# Substitutions in a minibinder against a phage head-tail adaptor

The starting design is an 85-residue minibinder that sits with two of its helices and their neighboring loops against a phage head-tail adaptor from Rhodobacterales. The target sequence may represent a single domain of that protein. All structures and binding effects described here are predicted by computation, and none has been measured in a laboratory.

Target sequence: MKITDLDHVCSLQERVEADDGYGNKRGDFQEVFRDWGGFRFLRGGEGVIESRLASKQPAILTLRSTAQAKTIAPHWRVVAGGRAYEVKEQPRPTDDRMFLEILVEAVPIGG

Starting design: SPIEDAALVAFKKLLEVPNFQDINAQLLSDDQKSVFMLHLLITAGVKDIRSEEDFNEYVNNLSQYFPQFSKDFLRMGIRLVRAQQ

A model of the two together, with the target as the first chain:
């Protein structure tokens, strides 16, 4: 991995419970933190044809290994470059432990 | 070296920036990105350096991502960030 590939500003977001006065408890995503990350797209790549089929595309997000990044959990949302991703698994540290690798899947912005 | 001299100037400027997420790294040259990422990695890891062995290991790990910089330069970068804390 080239260090210059971590060039996307990522908003790391968690859905928080909110009471809207009608008994509903499901809230919106709120940003927990921002950091720089890189995406490695799995299966299908980013070719012209593949980019038009990018919804539901799995990818590995690489972030610096920080205390905040270690709190990322499944079903968090990542927003970067105008695209949204759902976190699918808890972060996995790289061998040198300088980075975390996170399986994510592209989703529609509304999801 | 001339590369390290330029990087030191940029690195010291980054030590004064309070909000790095406002920087659009996709507009940076590869050289500028390298200095920016070096600063980010050092700030993320400096609090975990508890011993001389931790320090040396961290320098070795950084050197594999920044082959253009000597280990002495990387050590200086770490010390500069630590001095600000």
């Amino acid at each position: 991995m080239k260090i210059t590939d971590l060039d996307h500003v990522c908003s790391l977001q968690e859905r928080v419970e909110a009471d809207d006065g009608y008994g509903n408890k499901r809230g919106d995503f709120q940003e927990v933190f921002r950091d720089w990350g890189g995406f490695r797209f799995l299966r299908g790549g980013e070719g012209v044809i593949e980019s038009r089929l990018a919804s539901k595309q799995p990818a590995i997000l690489t972030l610096r290994s920080t205390a905040q990044a270690k709190t990322i959990a499944p079903h968090w949302r990542v927003v970067a470059g105008g695209r949204a991703y759902e976190v699918k698994e808890q972060p996995r540290p790289t061998d040198d432990r300088m980075f975390l690798e996170i399986l994510v899947e592209a989703v529609p912005i509304g999801g | 070296s001339p590369i390290e001299d330029a990087a030191l100037v940029a690195f010291k400027k980054l030590l004064e920036v309070p909000n790095f997420q406002d920087i659009n790294a996709q507009l940076l040259s590869d050289d500028q990105k390298s200095v920016f990422m070096l600063h980010l990695l050092i700030t993320a890891g400096v609090k975990d350096i508890r011993s001389e062995e931790d320090f040396n290991e961290y320098v070795n790990n950084l050197s594999q991502y920044f082959p253009q910089f000597s280990k002495d330069f990387l050590r200086m970068g770490i010390r500069l960030v630590r001095a600000q804390q």

Binder helix 2 runs through the middle of the interface. Its Lys33 forms a salt bridge with target Asp7, while its Phe36, Met37, Leu40 and Leu41 cover a largely nonpolar surface that includes target Ile3, Leu6, Trp36, Met98 and Phe99. Farther along, binder Thr43 and Ala44 meet target Arg64. Helix 3 rests on target Met98, and its Tyr65 hydrogen-bonds to target Asp96. The loop before helix 2 reaches target Asp7, His8 and Trp36.

Substitutions are always in the binder. Each mutant is compared with the parent sequence, meaning the best design up to that point.

(1) L40Q+N61M ranks worse than the starting design. In the parent sequence, binder Leu40 lies against target Trp36 and Arg64 and hydrogen-bonds to that arginine through its backbone, while binder Asn61 contacts target Met98. The mutant has no reliable modelled pose. A polar amide may be a poor replacement for leucine beside the tryptophan ring, but the effects of the two substitutions cannot be separated, and neither is kept.

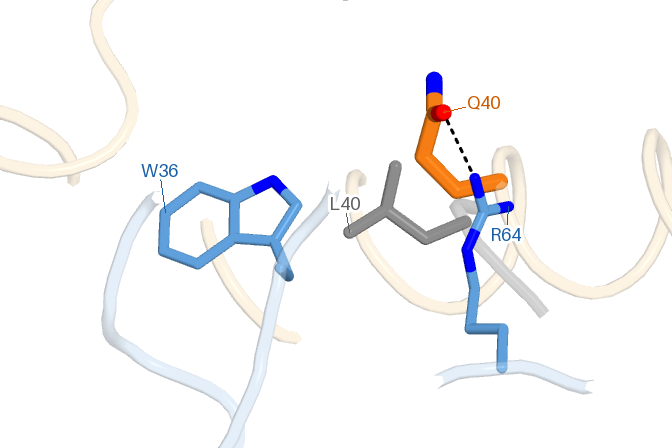
L40Q is shown with target Trp36 and Arg64, with the old side chain in gray, the new one in orange and the target residues in blue. Dashes in these pictures mark polar contacts in a single prediction; the text counts only contacts that most of the models share.

(2) F20L+I23H is a poorer predicted binder than the parent sequence. Both positions lie in the loop before helix 2, where binder Phe20 rests on target Trp36 and binder Ile23 only grazes target Val9 and Trp36. The mutant cannot be placed with confidence. Removing an aromatic ring and adding a more polar side chain could weaken the nonpolar cover of this patch, although either change alone might be responsible.

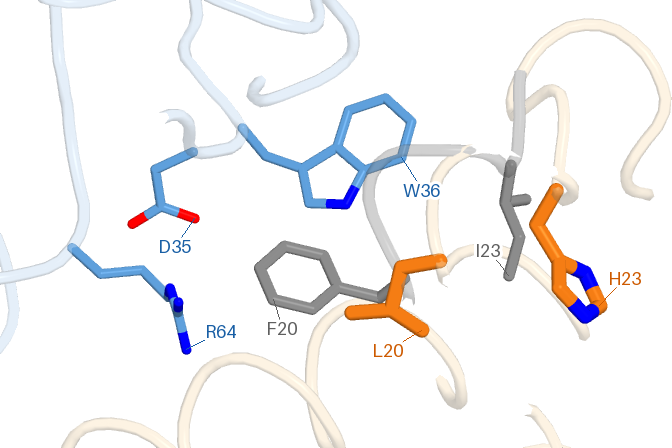
I23H and F20L are shown with target Asp35, Trp36 and Arg64.

(3) D30N scores below the parent sequence. Binder Asp30 makes only marginal contact with target Thr4, and no dependable pose emerges for the mutant, so the contacts do not explain the result. Asparagine has nearly the shape of aspartate without its charge, which suggests an electrostatic cause. Acidic residues near the start of a helix, as here, often help to stabilize it.

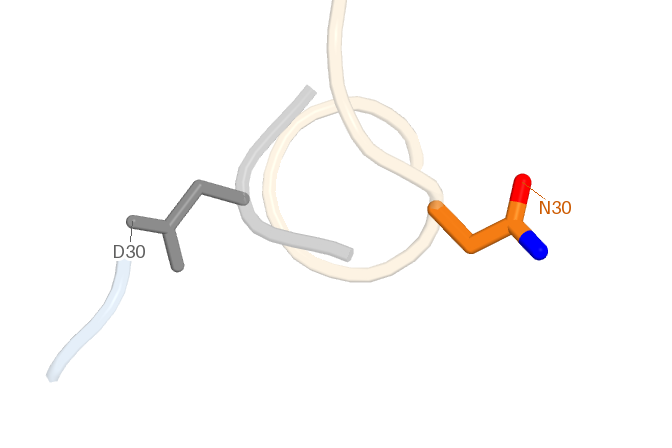
D30N is shown with the mutant superimposed on the earlier design's pose, with no target residue near enough to draw.

(4) A44E is predicted to be strongly advantageous, and this mutant becomes the parent sequence. Binder Ala44, in helix 2, touches target Arg64, whereas the longer glutamate lies against target Thr66. Elsewhere, binder Asp30 settles onto target Thr4, binder Thr43 loses its hydrogen bond to target Arg64, and binder Asn61 and Leu62 lose their packing against target Met98. Glutamate plausibly suits this polar edge of the site because it combines reach with a negative charge in the neighborhood of target Arg64, although no salt bridge between them is modelled.

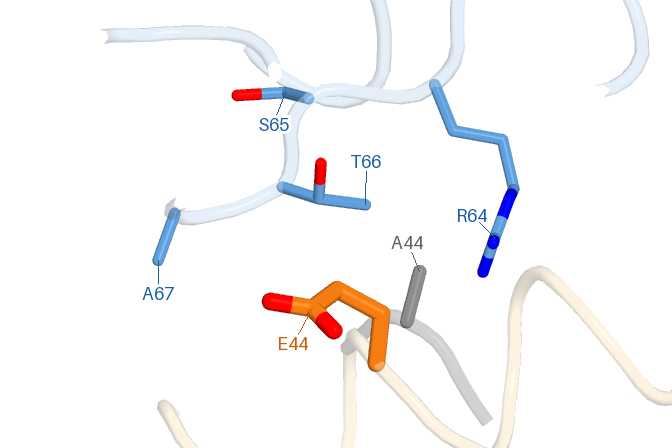
A44E is shown with target Arg64, Ser65, Thr66 and Ala67.

(5) Y65F is predicted to destabilize the complex severely. In the parent sequence, binder Tyr65 of helix 3 nestles among target Met1, Ile3, Asp96, Met98 and Phe99 and forms a hydrogen bond with the aspartate. Phenylalanine retains the ring and lacks only the hydroxyl group, yet the mutant has no well-defined pose. The hydrogen bond is therefore likely to matter, perhaps by fixing the ring in place among its nonpolar neighbors.

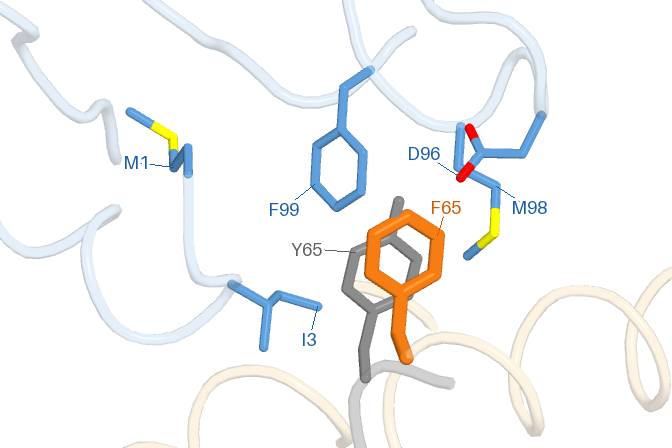
Y65F is shown with target Met1, Ile3, Asp96, Met98 and Phe99.

(6) F66Y is predicted to be tolerated, ranking about level with the parent sequence, which is retained. Either ring at this binder loop position contacts target Ile3, and in the mutant binder Leu62 regains its contact with target Met98. In contrast to the preceding position, a hydroxyl group seems to make little difference here, probably because the ring supplies the useful contact.

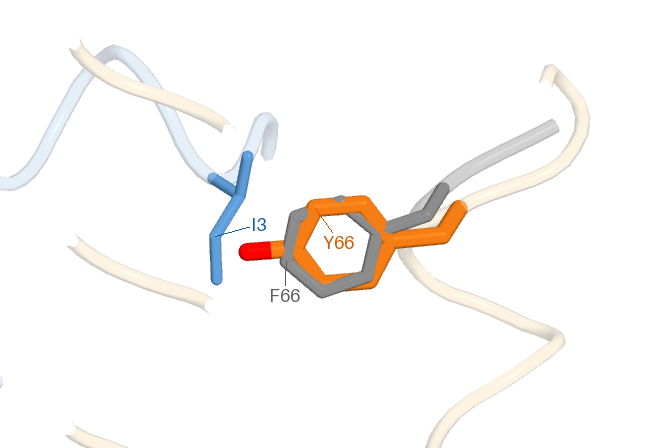
F66Y is shown with target Ile3.

(7) L40I+E44A ranks far worse than the parent sequence. It replaces both the binder leucine that contacts target Trp36 and Arg64 and the binder glutamate that contacts target Thr66, and it yields no trustworthy pose. Reversing the favorable A44E substitution could account for much of the drop. Isoleucine branches closer to the backbone and may fit the helix less well than leucine, but its own effect is not isolated.

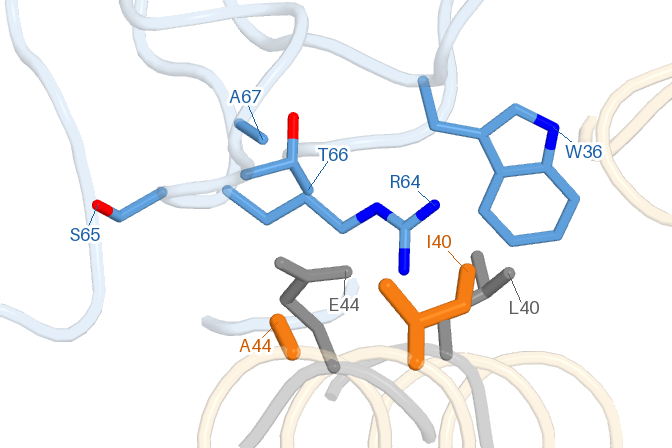
L40I and E44A are shown with target Trp36, Arg64, Ser65, Thr66 and Ala67.

(8) E44L is predicted to be highly damaging. Binder Glu44 lies against target Thr66 in the parent sequence, whereas the leucine mutant cannot be positioned reliably. Leucine offers comparable bulk with no charge or side-chain hydrogen bonding. The advantage of glutamate over alanine is thus unlikely to come simply from filling more space.

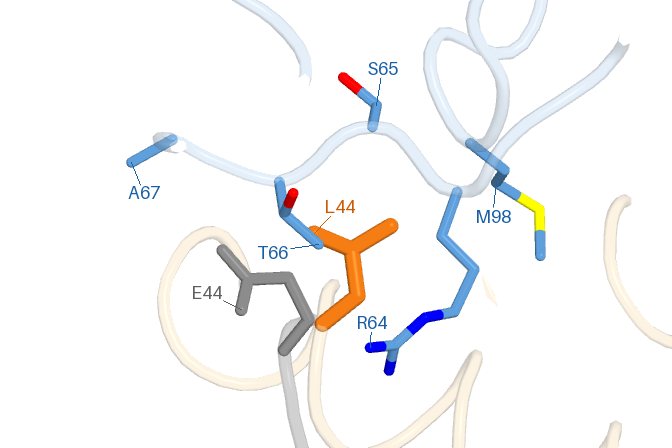
E44L is shown with target Arg64, Ser65, Thr66, Ala67 and Met98.

(9) N24Y scores far below the parent sequence. Binder Asn24 is a loop residue that just brushes target Val9. The tyrosine instead lies against target Trp36, and the binder shifts on the target. Binder Asp22 loses a salt bridge with target Arg34, and binder Ala25 comes away from target Asp7 and Trp36. The new aromatic contact appears to be made at the expense of the surrounding loop's fit.

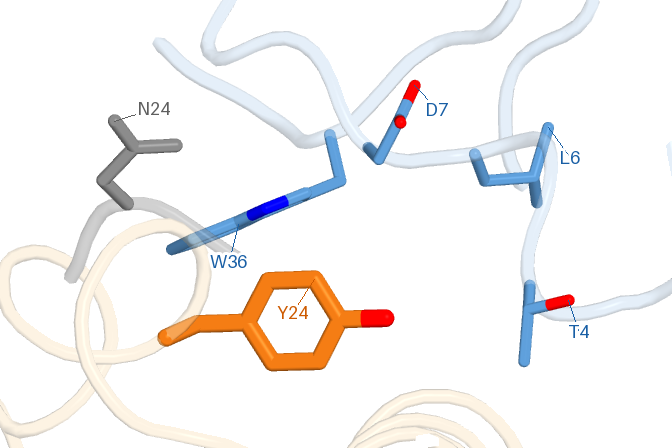
N24Y is shown with target Thr4, Leu6, Asp7 and Trp36, with the old binder superimposed on the new pose.

(10) M37Y is a much poorer predicted binder. From the center of helix 2, binder Met37 contacts target Ile3, Leu6, Trp36 and Arg64. Tyrosine keeps the nonpolar partners but not the arginine. Although binder Leu62 gains contact with target Met98, target Asp7 loses its packing with binder Ala25 and Lys33, along with its salt bridge to that lysine. A rigid ring probably cannot adapt to this space as flexible methionine does, and so disturbs nearby contacts.

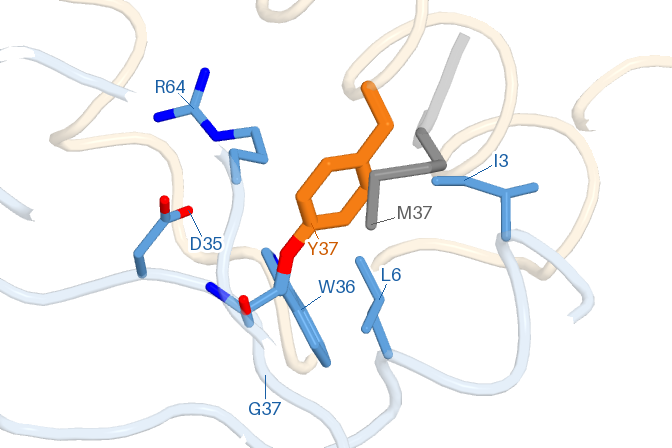
M37Y is shown with target Ile3, Leu6, Asp35, Trp36, Gly37 and Arg64.

(11) K33N is predicted to destabilize the complex greatly. Binder Lys33 extends from helix 2 along target Thr4 and Asp7 and pairs its charge with the aspartate. No convincing pose is found for the mutant. Asparagine is both shorter and neutral, so the loss may reflect reduced packing, the missing charge, or both.

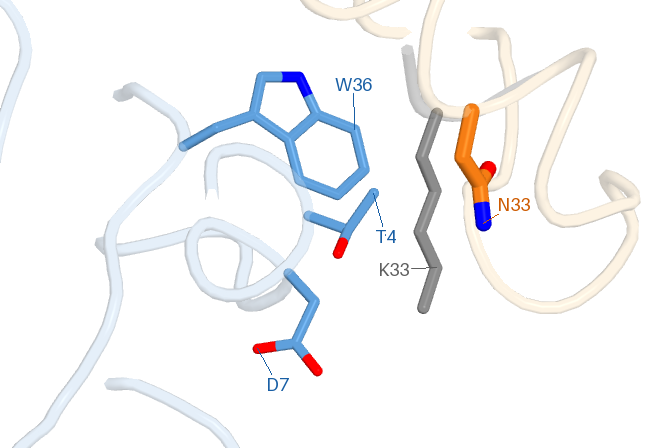
K33N is shown with target Thr4, Asp7 and Trp36.

(12) K33N+L40E ranks far worse than the parent sequence. The mutant, whose placement is uncertain, lacks the binder lysine that pairs with target Asp7 and carries a carboxylate where binder Leu40 meets target Trp36 and Arg64. Because K33N alone causes a large drop, the separate effect of L40E is unknown. Any attraction between the new glutamate and target Arg64 is evidently too little to compensate.

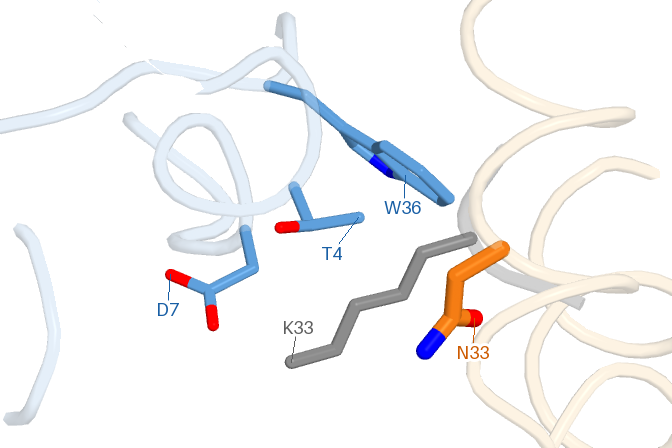
K33N is shown with target Thr4, Asp7 and Trp36, with the mutant superimposed on the earlier design's pose.

(13) E44H scores far below the parent sequence. Histidine contacts target Thr66 just as glutamate does, while binder Leu62 gains contact with target Met98 and binder Asn61 loses contact with target Asp96. These modest changes do not readily explain so large a drop. With alanine, leucine and histidine all ranking well below glutamate, the simplest inference is that negative charge matters at binder position 44, and that touching target Thr66 is not enough.

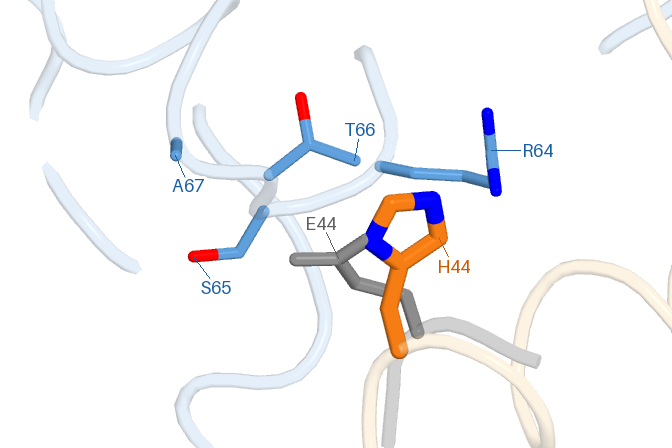
E44H is shown with target Arg64, Ser65, Thr66 and Ala67.

(14) L40F is predicted to be damaging. Phenylalanine stays on target Trp36 but reaches target Val9 and Arg34, giving up the packing and backbone hydrogen bond that binder Leu40 makes with target Arg64. The pose changes as well. Binder Asp30 trades its contact with target Thr4 for a salt bridge with target Lys2, and binder Met37 picks up target Thr4 and Asp7. Meanwhile, binder Asp22 and Ala25 lose their respective links to target Arg34 and Asp7. The ring seems too bulky to preserve the arrangement that leucine supports.

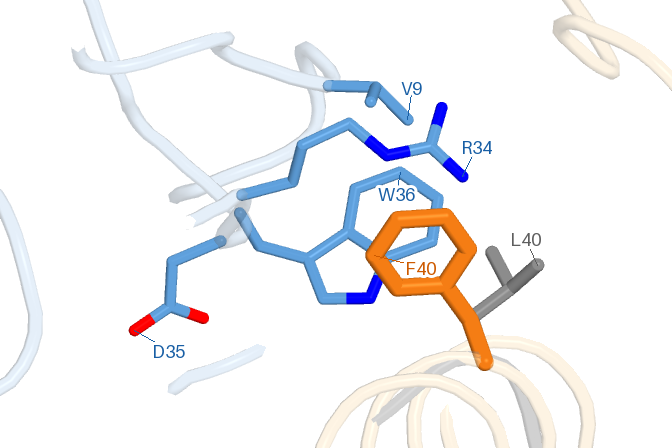
L40F is shown with target Val9, Arg34, Asp35 and Trp36, with the old binder superimposed on the new pose.

(15) A25P+F36V ranks better than the parent sequence, and both substitutions are carried forward alongside A44E. In the binder loop, Pro25 keeps the contacts of alanine with target Asp7 and Trp36 and adds target His8. In helix 2, the smaller binder Val36 still touches target Trp36. Binder Lys33 also moves onto that tryptophan, losing its packing and salt bridge with target Asp7, so this charge pair appears dispensable in the new setting. Proline may stiffen the loop and valine may ease crowding around the tryptophan, but neither can be credited separately.

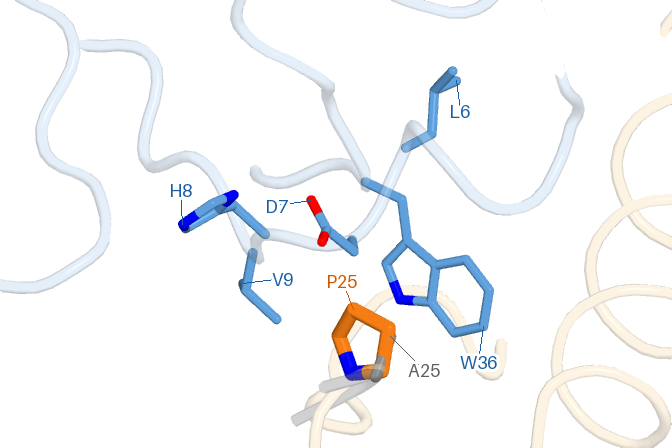
A25P is shown with target Leu6, Asp7, His8, Val9 and Trp36.

(16) Q84N is predicted to be neutral and is not adopted. The position lies in helix 4, near the binder's C-terminus, and neither glutamine nor asparagine makes a persistent contact with the target. An unchanged ranking is consistent with a conservative substitution outside the interface.

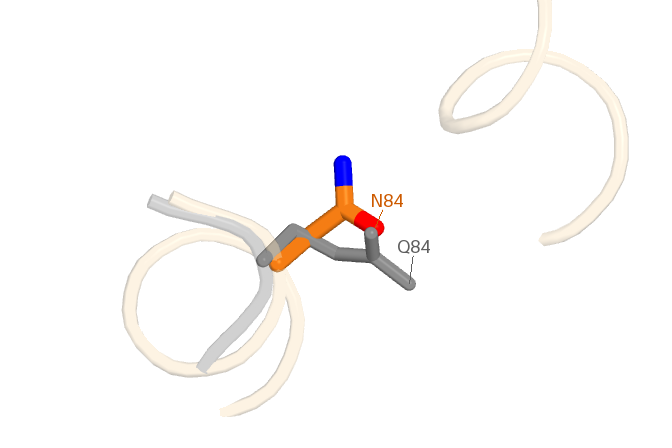
Q84N is shown with no target residue near enough to draw.

(17) F20P is a better predicted binder and becomes the parent sequence. Binder Phe20, which rests on target Trp36 in the starting design, no longer has a lasting target contact by this stage. Proline touches the tryptophan only lightly, while binder Leu40 recovers its packing against it. So slight a direct contact suggests an indirect benefit, perhaps from restricting the loop to a shape that suits the target.

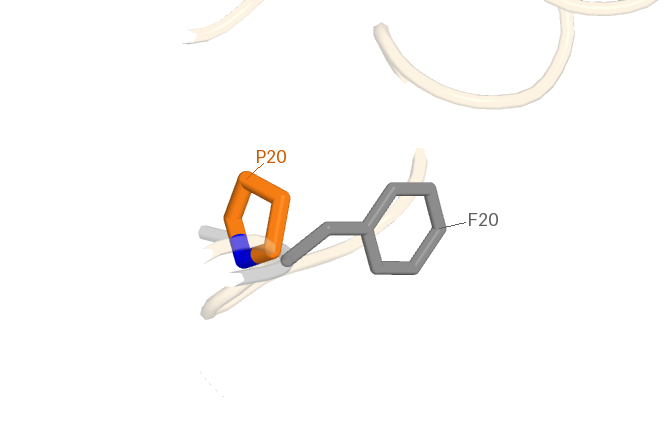
F20P is shown with no target residue within drawing distance.

(18) Q64Y scores about the same as the parent sequence, which stays in place. Binder Gln64, in helix 3, only skims target Asp96, and the tyrosine forms no consistent target contact. The added ring apparently finds nothing to engage at this margin of the interface.

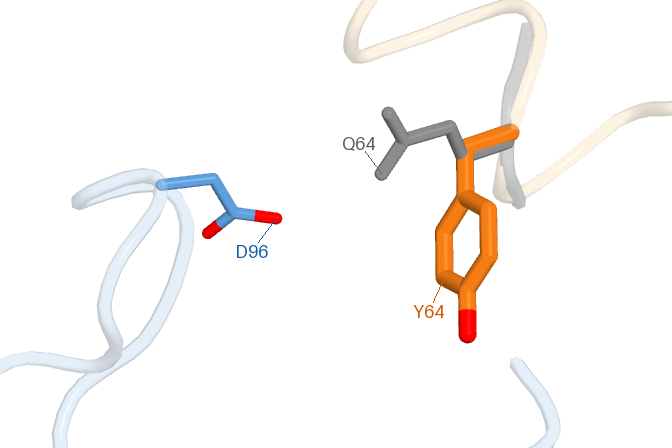
Q64Y is shown with target Asp96.

The best design in the series is mutant 17, which carries F20P+A25P+F36V+A44E relative to the starting design. It ranks far better than the start, and its interface is predicted with confidence.

Final design: SPIEDAALVAFKKLLEVPNPQDINPQLLSDDQKSVVMLHLLITEGVKDIRSEEDFNEYVNNLSQYFPQFSKDFLRMGIRLVRAQQ

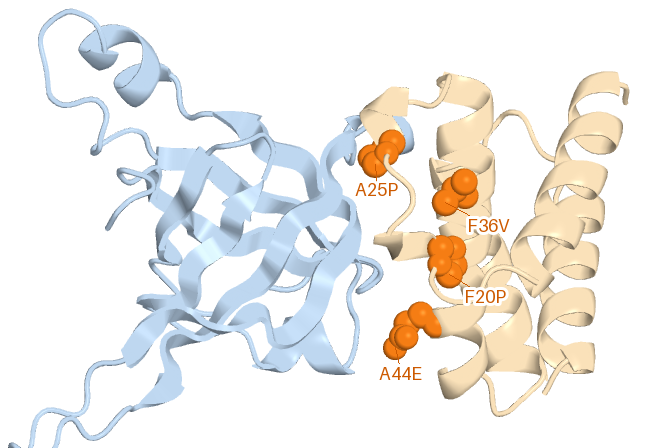
The whole final complex is shown with the target in pale blue, the binder in pale orange and the side chains that differ from the start as orange spheres.

The predictions favor a binder that surrounds target Trp36 and covers the adjoining nonpolar surface of target Ile3, Leu6, Met98 and Phe99. Helix 2 carries much of this interface through binder Val36, Met37, Leu40 and Leu41, with flexible methionine preferred to tyrosine at position 37 and leucine to phenylalanine at position 40. On helix 3, binder position 65 calls for tyrosine, whose hydroxyl can bond to target Asp96, whereas either phenylalanine or tyrosine serves at position 66.

Around this core, the predictions favor charged binder residues: glutamate at position 44 beside target Thr66, a long lysine at position 33, and aspartate at position 30. In the preceding loop they favor proline at position 20, and proline at position 25 together with valine at position 36 in the helix. That loop holds target Trp36 through backbone hydrogen bonds from binder Gln21 and Ile23, and target Arg34 through a salt bridge from binder Asp22. The changes to avoid are neutral replacements at binder positions 30, 33 and 44, loss of the hydroxyl at position 65, and aromatic rings at positions 24, 37 and 40, which touch the target in the models but displace neighboring contacts.